Changes to an antibody Fv against 4-carboxymuconolactone decarboxylase

The target is 4-carboxymuconolactone decarboxylase from Pseudomonadota, or possibly one domain of it.

Target sequence: MNEDEALFQKGLPIRREVLGPEYVDASMEKADAFMMAFQRATTAWAWGWAWGDDTLDRKTRSLLNLAMLTAAGHTNELKLHVKGALNNGVSVEEIKATLLHATAYSGIPHGLSAFKAAHEVLVSEGVLK

The site is mostly helical. One side runs from target Pro13 to Glu29 and is rich in acidic residues. The other includes target Lys83, Leu86 and Asn87, along with Ser124 to Val127, where a helix gives way to a loop.

The binder is an antibody Fv, and its residues are marked heavy or light. Numbering is sequential along each chain and follows no antibody scheme.

Starting design: VH: EVQLVQSGAEVKKPGSSVKVSCKASGYTFSERSISWVRQAPGQGLEWMGEISPKYDKAYYAQKFQGRVTITADESTSTAYMELSSLRSEDTAVYYCARLQGSFKAFAYWGQGTLVTVSS VL: NFMLTQPHSVSESPGKTVTISCTRSSGKINSFQVQWYQQRPGSAPTTVIYRGDNRPSGVPDRFSGSIDSSSNSASLTISGLKTEDEADYYCQSQDGAESIVVFGGGTKLTVL

This is the structural model for those sequences.
């Protein structure tokens, strides 16, 4: 009924599609009352409001997140979004180009951390030899 | 090298249950999901469900919901599939298969376990 | 959920090229979510293509995969057919939101 609940209902399936239902279901189930406030907010605001707007397609939104997470130094979230980018059809070459772009604008140490984190995920997912 | 070794063939009566095991080796068991796929004689492959030890989650095909339970024992690196209320149409070869990563791509397959349901 | 439809059988002569189709009934096909398996009689399936067009080690480069977004389908193409390619072939995909897996009905390839 209220706008936050409508955004949550819109965002939850998008979050499951991009990040995988296994991760999302586990995150929601582990959340106590304190953590549930965060889980509902991220699902409604990031996934419902931002990702739910189709002005940018999901592939483009994944590339934006990879660049922003690189610049902000959020390596664990970057790993999650590398998997999400693959789910959205982003190629390994597009991931590489995006991380190089972010390196140019955020500095070598941020780029190095991002490349190491992305490399780990890409190897684990079997898309690198 | 990754290996999935399944328990031996079983003959079961209608109405009973069967529990097939799949012992995994050659990788960190908790890091990859295992699916169960069956194949009736002369028929195609049919996905039954999977277990994700990393997230402690199991997912099931709607057809088998309520009859199948998929579990994992990390201490023995073994996955299990239990199918209850067996019928003659459950006669099939049951395969375990390991996902390559987080995507549902089956990189490694067990040898298969024949389960025969007859009176 | 969705279905994957394959032809029941295809045949072609040694040295020629065959294409096996796999059409998804609902929801958009995603190349990263399409796999192809080969199964010979009495054996477990083996992967010949994963994530659209990737070949596992040991699979010849005459096996290739592709996606046609306009028909919502995937294809397995085998060029330079050999008699050893005679087998059943299954496509497989997944539902991203529901954590389910779907196999196609299978295609029997005969090499005449």
């Amino acid at each position: 009924m209220n706008e936050d609940e409508a955004l949550f209902q819109k965002g939850l399936p998008i979050r499951r599609e991009v990040l995988g239902p296994e991760y999302v279901d586990a995150s929601m189930e582990k959340a106590d009352a304190f953590m549930m406030a965060f889980q509902r907010a991220t699902t409604a605001w990031a996934w419902g409001w931002a990702w739910g707007d189709d002005t940018l397609d999901r592939k483009t939104r994944s590339l934006l997140n990879l660049a922003m997470l690189t610049a902000a130094g959020h390596t664990n979230e970057l790993k999650l979004h590398v998997k999400g980018a693959l789910n959205n059809g982003v190629s390994v070459e597009e991931i590489k180009a995006t991380l190089l772009h972010a390196t140019a604008y955020s500095g070598i140490p941020h780029g190095l951390s991002a490349f190491k984190a992305a490399h780990e995920v890409l190897v684990s997912e079997g898309v690198l030899k | 090298e990754v290996q999935l070794v399944q328990s031996g063939a079983e003959v079961k009566k209608p109405g009973s249950s069967v529990k097939v095991s799949c012992k995994a080796s050659g990788y960190t068991f908790s890091e990859r999901s295992i699916s169960w796929v069956r194949q009736a004689p002369g028929q195609g492959l049919e996905w039954m469900g999977e277990i994700s030890p990393k997230y402690d989650k199991a997912y099931y095909a709607q057809k088998f919901q309520g009859r199948v339970t998929i579990t994992a024992d990390e201490s023995t690196s073994t996955a299990y599939m239990e199918l209850s209320s067996l019928r003659s149409e459950d006669t099939a070869v049951y395969y375990c298969a390991r996902l390559q990563g987080s995507f549902k791509a089956f990189a490694y397959w067990g040898q298969g376990t024949l389960v025969t349901v007859s009176s | 959920n969705f279905m994957l439809t394959q032809p029941h059988s295809v045949s072609e002569s040694p040295g020629k090229t065959v294409t096996i189709s796999c059409t998804r009934s609902s929801g958009k096909i995603n190349s990263f979510q399409v796999q192809w398996y080969q199964q010979r009689p009495g054996s477990a399936p083996t992967t010949v293509i994963y994530r659209g067009d990737n070949r596992p080690s040991g699979v010849p480069d005459r096996f290739s995969g592709s996606i046609d977004s306009s028909s919502n389908s995937a294809s397995l193409t085998i060029s330079g057919l050999k008699t050893e390619d005679e087998a059943d072939y299954y496509c497989q995909s997944q539902d991203g939101a529901e954590s389910i897996v779907v196999f196609g009905g299978g295609t029997k390839l005969t090499v005449l």

All structures and binding outcomes here are computer predictions based on a modelled interface, and none is measured.

1. The first candidate changes heavy Gly101 to Arg, heavy Phe103 to Lys and light Asn30 to Ser. In CDR-H3, the glycine grazes target Ser124 and Glu125, and the phenylalanine rests against target Leu86, Asn87 and Glu125. The CDR-L1 asparagine hydrogen-bonds to the backbone of target Asn87. Predicted affinity decreases sharply, and the starting design remains the running best. No reliable pose emerges, so new contacts cannot be read. Long cationic side chains may fit poorly in this loop, but the changes cannot be judged separately.

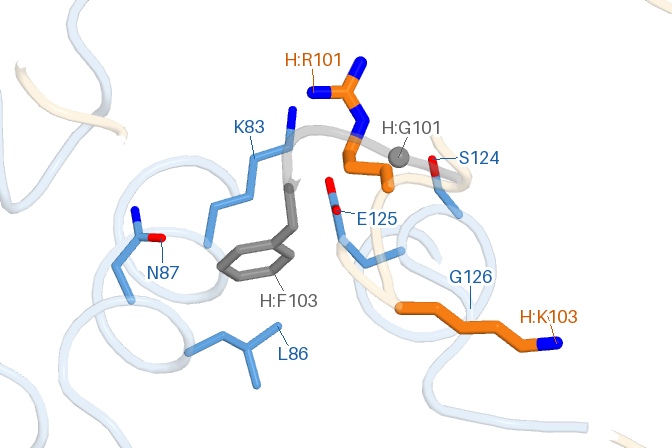
Heavy Gly101 to Arg and Phe103 to Lys are overlaid on the earlier pose near target Leu86, Asn87 and Glu125, with old side chains gray, new ones orange and target residues blue. The close-ups each come from a single predicted structure, whose polar contacts are dashed; some don't hold up in repeat predictions, and the text doesn't count them.

2. Heavy Tyr59 to Leu alters a CDR-H2 residue that lies against target Glu22 and hydrogen-bonds to target Asp25 and the Pro21 backbone. The change is predicted to diminish binding and is dropped. Leucine keeps only the contact with target Glu22. It has neither the reach nor the hydroxyl of tyrosine, so the lost hydrogen bonds are the likely cost.

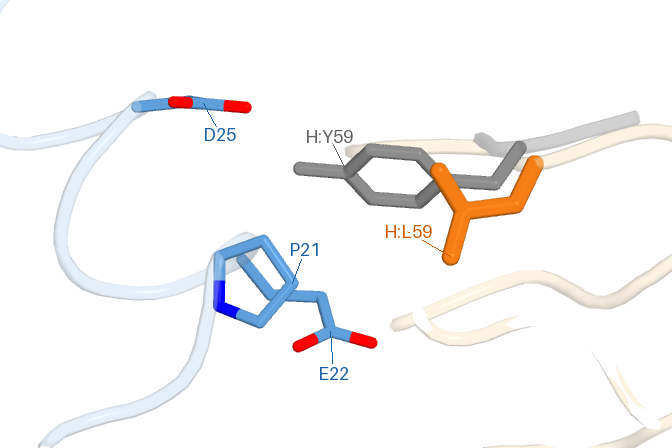
Heavy Tyr59 to Leu is shown with target Pro21, Glu22 and Asp25.

3. Light Ser31 to Arg replaces a CDR-L1 residue with no lasting target contact. Predicted affinity increases, and this candidate becomes the running best. The arginine packs against target Arg58 despite their shared positive charge. Elsewhere, heavy Ser52 meets target Glu22, heavy Lys57 shifts its packing from target Glu29 to Asp25, and heavy Phe103 gains target Val127 while leaving Leu86. Added contact surface and a resettled interface may outweigh the repulsion.

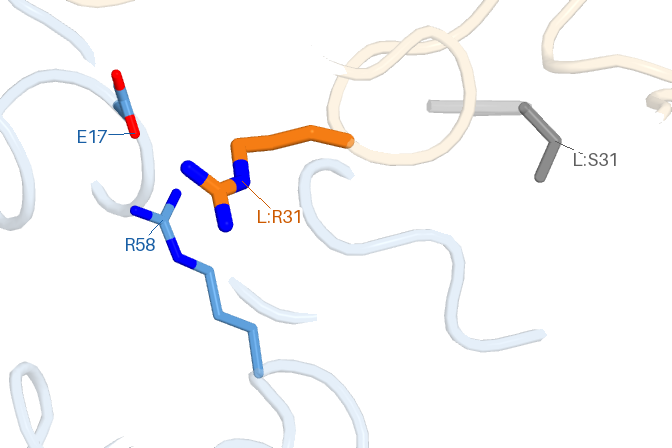
Light Ser31 to Arg appears near target Glu17 and Arg58, with the old binder overlaid on the new pose.

4. This candidate combines heavy Glu50 to Lys, heavy Gln100 to Tyr and light Gly96 to Glu. Heavy Glu50 sits near the like-charged target Glu22, and the glutamine hydrogen-bonds to the target Gly126 backbone. The glycine, in CDR-L3, brushes target Arg16, Glu17 and Pro21. Together the changes are predicted to diminish binding greatly, and none is kept. The lysine forms a salt bridge with target Glu22, but the other new residues make only glancing contact. Hydrogen bonds from heavy Arg32 to target Ser124 and from heavy Ser102 to target Glu125 disappear, which may cost more than the new charge pair returns.

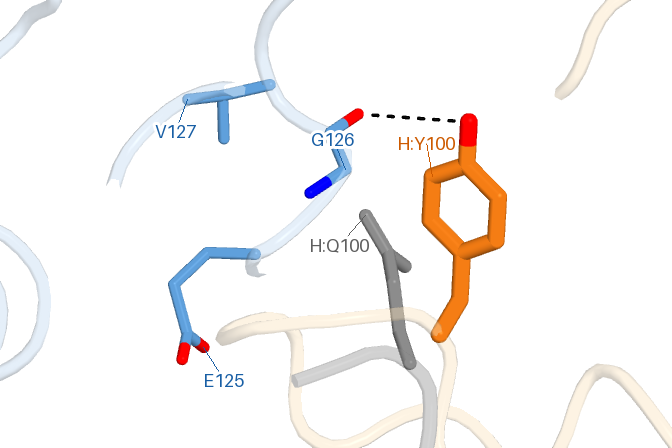
Heavy Gln100 to Tyr is shown beside target Glu125, Gly126 and Val127.

5. The changes are heavy Tyr55 to Phe, light Arg51 to Asp and light Ala97 to Ser. The tyrosine lies across target Glu22, Tyr23 and Ala26, while the arginine hydrogen-bonds to the backbone of target Leu86 and Val90. The alanine nestles against target Pro13 and Glu17, its backbone bonding to target Arg16. Predicted affinity decreases steeply, so the running best stands. The candidate cannot be placed on the target with confidence. Aspartate cannot donate hydrogen bonds to backbone carbonyls as arginine does, which is one possible cause among several.

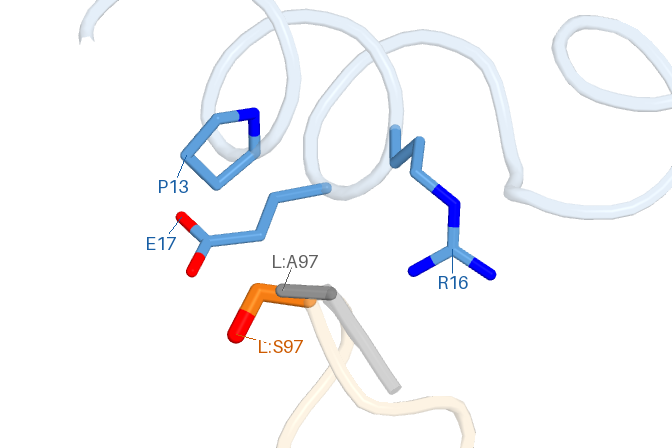
Light Ala97 to Ser is drawn with target Pro13, Arg16 and Glu17.

6. Heavy Tyr59 to Val returns to the residue that engages target Pro21, Glu22 and Asp25. Predicted affinity decreases, and tyrosine stays. Valine holds no steady contact, and nearby heavy Ser52 and Lys57 lose their packing on target Glu22 and Asp25, respectively. As with leucine, a shorter aliphatic side chain seems unable to replace a ring tipped with a hydroxyl.

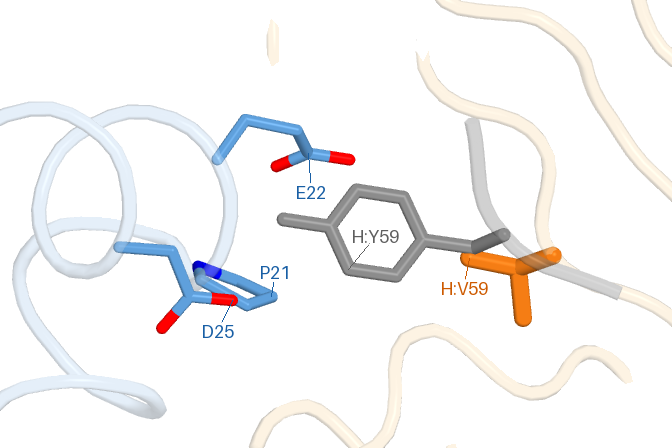
Heavy Tyr59 to Val is shown with target Pro21, Glu22 and Asp25.

7. This candidate carries heavy Gln100 to Met in CDR-H3, with light Glu98 to Gln and light Ser99 to Ala in CDR-L3. The old residues respectively hydrogen-bond to the target Gly126 backbone, skim target Arg16 and lean on target Pro21. The set is predicted to boost binding and joins light Arg31 in the running best. Methionine packs against target Gly126, glutamine still only skims target Arg16, and alanine stays on target Pro21. Nonpolar side chains may suit the glycine and proline surfaces because they shed water more cheaply, though no single change can take the credit.

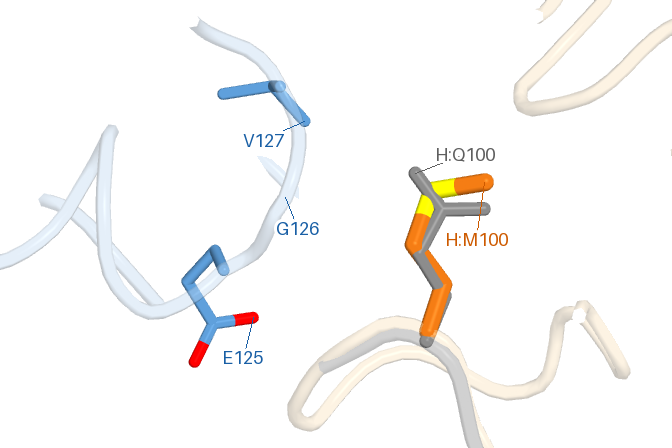
Heavy Gln100 to Met appears beside target Glu125, Gly126 and Val127.

8. Light Gln33 to Pro, light Gln94 to Ser and light Gly96 to Arg come together. Light Gln33 hydrogen-bonds to the backbone of target Leu86 and Asn87, light Gln94 has no regular target partner, and the glycine brushes target Arg16, Glu17 and Pro21. Predicted affinity decreases, and the set is discarded. The arginine packs against target Glu17 and Asn87 and bonds to their backbones, but proline only grazes target Asn87 and serine stays out of contact. Losing the light Gln33 bonds, along with a bond from heavy Arg32 to target Ser124, may outweigh the additions.

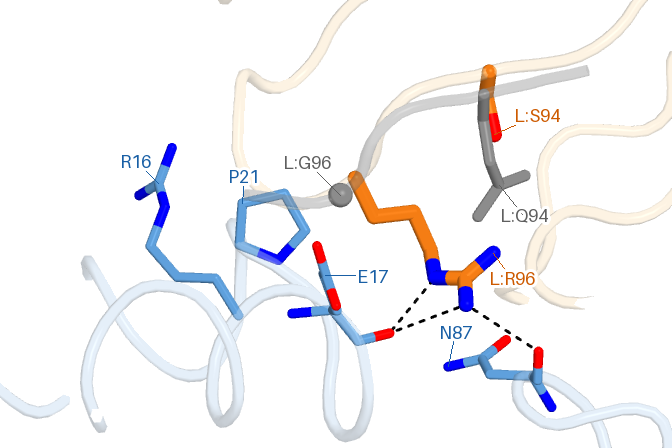
Light Gly96 to Arg and Gln94 to Ser are shown with target Arg16, Glu17, Pro21 and Asn87.

9. Light Gly96 to Arg now comes alone, replacing the glycine that lightly touches target Arg16, Glu17 and Pro21. It is predicted to diminish binding and is not kept. The arginine bonds to the target Glu17 backbone and lies against target Glu17 and Asn87. However, heavy Arg32 loses a bond to target Ser124, heavy Phe103 leaves target Val127, and light Gln33 loses its bond to target Asn87. Bulk here appears to gain local contact by unsettling the rest of the interface.

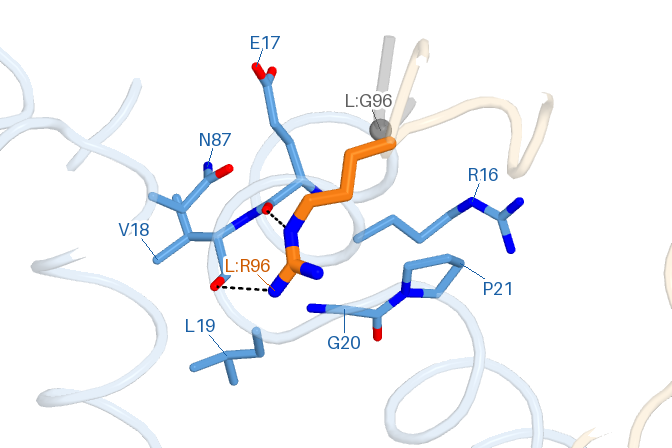
Light Gly96 to Arg is drawn against target Arg16 through Pro21 and Asn87.

10. Heavy Ser52 to Ala and light Phe32 to Asn accompany light Gly96 to Arg. The serine rests on target Glu22 and the phenylalanine on target Glu17, which the glycine also grazes. Predicted affinity decreases, leaving the running best unchanged. Alanine keeps the serine's contact, asparagine only skims target Leu86, Asn87 and Gly89, and arginine bonds to the backbone of target Glu17 and Val18. Heavy Arg32, Lys57 and Tyr59 each lose a contact, again suggesting a disturbed overall fit.

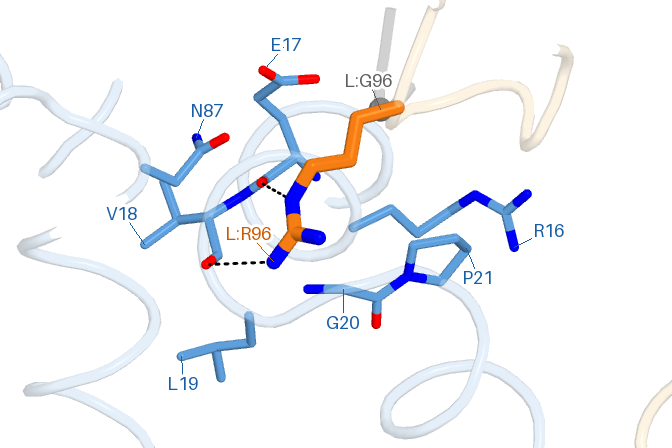
Light Gly96 to Arg appears with target residues including Glu17, Val18 and Asn87.

11. This candidate groups heavy Ser52 to Ala, light Gln94 to Ser and light Gly96 to Arg. Beforehand, heavy Ser52 contacts target Glu22, the glutamine has no steady target contact, and the glycine just reaches target Arg16, Glu17 and Pro21. The combination is predicted to diminish binding strongly and is dropped. Alanine stays on target Glu22, the new serine finds no partner, and arginine again meets target Glu17 and Asn87. Heavy Arg32 and Lys57 each lose a contact. The contacts do not explain why the drop exceeds that with arginine alone.

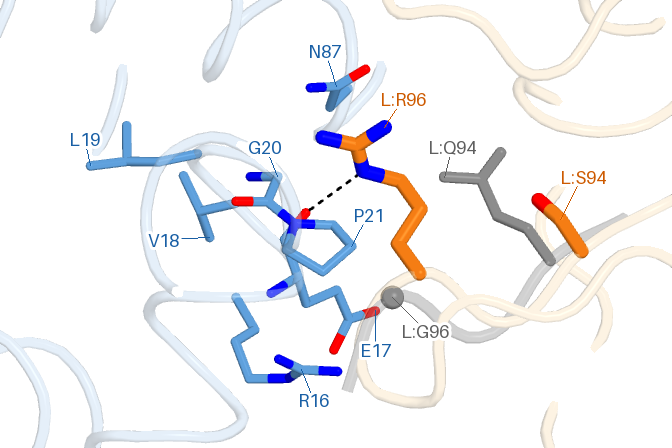
Light Gly96 to Arg and Gln94 to Ser are drawn with target Arg16 through Pro21 and Asn87.

12. Light Gln33 to Pro is made singly, at the CDR-L1 residue that bonds to the backbone of target Leu86 and Asn87. Predicted affinity decreases sharply, so glutamine stays. Proline makes no lasting contact, light Phe32 leaves target Glu17, and light Arg51 loses its bond to target Leu86, although a few contacts form elsewhere. Proline cannot donate a hydrogen bond and may also distort the loop. Why candidate 8 suffers less with the same change is unclear.

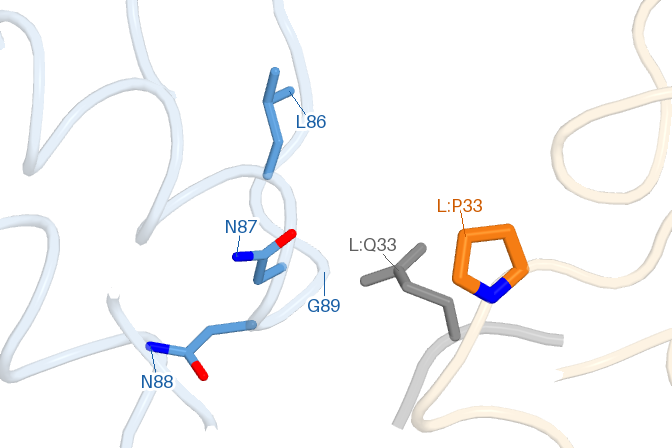
Light Gln33 to Pro is shown beside target Leu86 through Gly89.

13. The changes are heavy Lys57 to Arg, heavy Ser102 to Arg and light Arg51 to Phe. The lysine touches target Asp25 and forms a salt bridge with target Glu29. The serine hydrogen-bonds to target Glu125, and light Arg51 to the backbone of target Leu86 and Val90. This set is predicted to diminish binding greatly and is not carried forward. Heavy Arg57 preserves the lysine's contacts, while heavy Arg102 pairs with target Glu125 but presses against the positive target Lys83. Light Phe51 rests on target Val127 without the backbone bonds. Either the repulsion or the missing bonds could contribute.

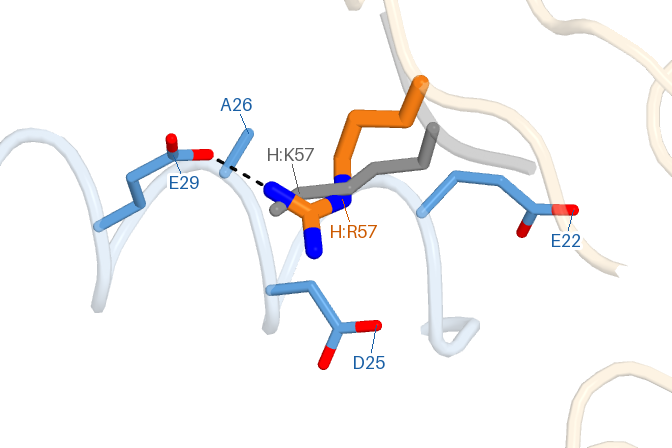
Heavy Lys57 to Arg appears with target Glu22, Asp25, Ala26 and Glu29.

14. Light Phe32 to Asn, on its own, replaces the ring that lies against target Glu17. Predicted affinity decreases, and phenylalanine is retained. Asparagine instead contacts target Leu86 and Gly89, bonding to the backbone of the former, while neighbouring light Arg31 loses touch with target Arg58. The ring may help hold CDR-L1 in place, and new hydrogen bonds elsewhere apparently do not compensate.

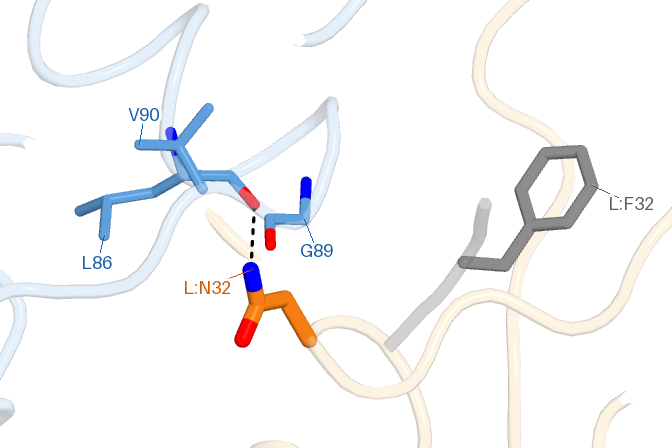
Light Phe32 to Asn is shown near target Leu86, Gly89 and Val90, with the old binder overlaid on the new pose.

15. Heavy Gly101 to His adds a side chain where CDR-H3 only grazes target Glu125. Predicted affinity decreases steeply, and the change is discarded. Histidine packs against target Glu125, and heavy Phe103 moves from target Val127 to Asn87 and Glu125. Heavy Arg32 and light Gln33 lose bonds to target Ser124 and Asn87, respectively. The loop probably depends on the small size or backbone freedom of glycine, which would also fit candidate 1.

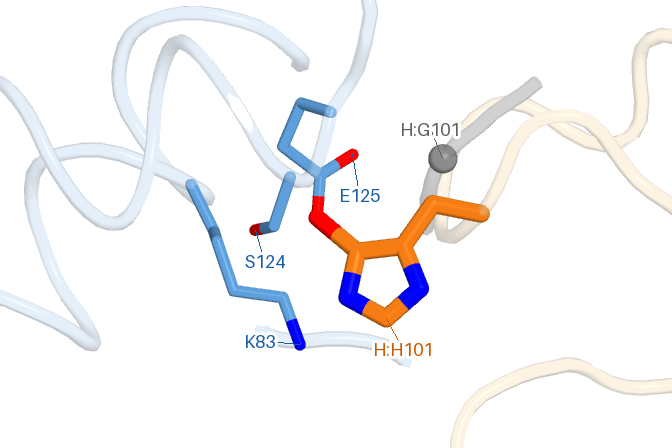
Heavy Gly101 to His is drawn with target Lys83, Ser124 and Glu125.

16. Heavy Arg32 to Ser shortens a CDR-H1 residue that hydrogen-bonds to target Ser124 and forms a salt bridge with target Glu125. The change is predicted to diminish binding, so arginine stays. Serine makes no steady contact, and the other contacts hold. This suggests that the length and charge of the arginine contribute directly.

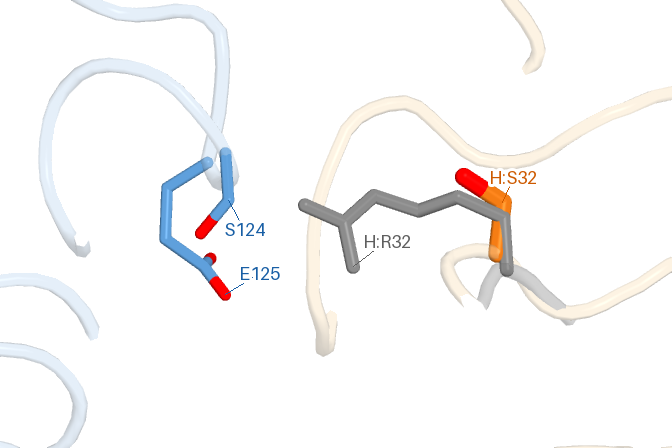
Heavy Arg32 to Ser is shown beside target Ser124 and Glu125.

17. This candidate combines light Arg51 to Leu, light Gly96 to Asp and light Ala99 to Trp. The arginine bonds to the backbone of target Leu86 and Val90, the glycine brushes target Arg16, Glu17 and Pro21, and the alanine sits on target Pro21. Predicted affinity decreases greatly, and the running best stands. No dependable pose is found. Lost hydrogen bonds, an acid near target Glu17 and crowding at target Pro21 are all plausible causes.

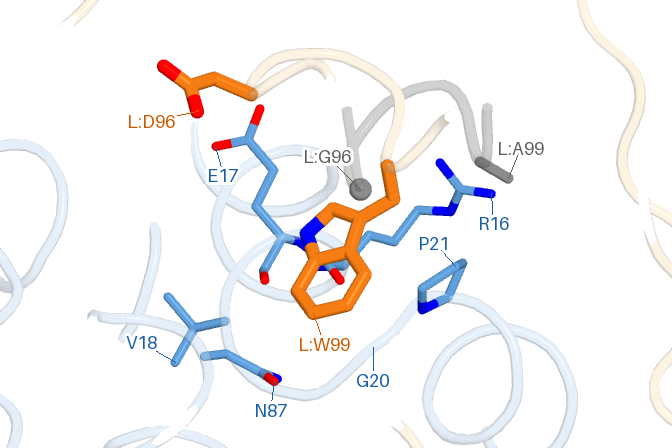
Light Ala99 to Trp and Gly96 to Asp appear with target residues including Arg16, Glu17 and Pro21.

The best design overall is candidate 7, which carries heavy Gln100 to Met, light Ser31 to Arg, light Glu98 to Gln and light Ser99 to Ala. Its predicted affinity is far above that of the start, and its interface is modelled with confidence.

Final design: VH: EVQLVQSGAEVKKPGSSVKVSCKASGYTFSERSISWVRQAPGQGLEWMGEISPKYDKAYYAQKFQGRVTITADESTSTAYMELSSLRSEDTAVYYCARLMGSFKAFAYWGQGTLVTVSS VL: NFMLTQPHSVSESPGKTVTISCTRSSGKINRFQVQWYQQRPGSAPTTVIYRGDNRPSGVPDRFSGSIDSSSNSASLTISGLKTEDEADYYCQSQDGAQAIVVFGGGTKLTVL

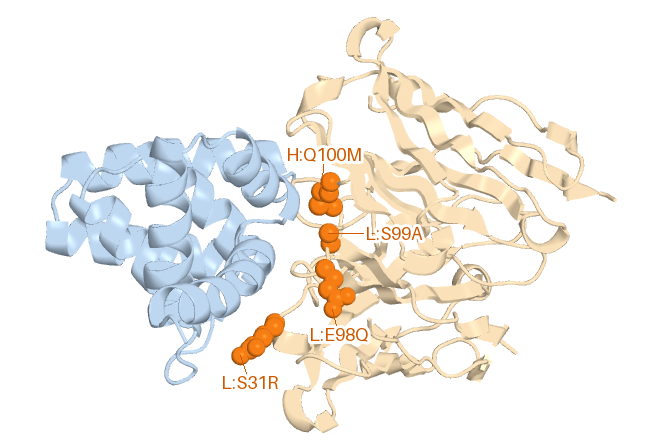
The whole final complex shows the target in pale blue and the binder in pale orange, with side chains that differ from the start as orange spheres.

The predictions favor a binder that holds both sides of the site through well-placed hydrogen bonds. Single changes support heavy Tyr59 reaching target Pro21 and Asp25 with its hydroxyl, heavy Arg32 offering a long cation to target Ser124 and Glu125, and light Gln33 presenting an amide to the target Leu86 and Asn87 backbone. They also support large packing side chains at light Arg31 and Phe32, against target Arg58 and Glu17.

Grouped changes give weaker support to a hydrogen-bond donor at light Arg51, a flexible nonpolar residue at heavy Met100, and small or neutral residues at light Ala99 and Gln98. Salt bridges from heavy Lys57 and Lys104 to target Glu29 and Glu22 persist, though their worth is not isolated.

The predictions disfavor bulk in place of heavy Gly101 or light Gly96, proline at light position 33, and aliphatic replacements for heavy Tyr59. On this surface, a new local contact often fails to raise predicted affinity when established hydrogen bonds are lost elsewhere.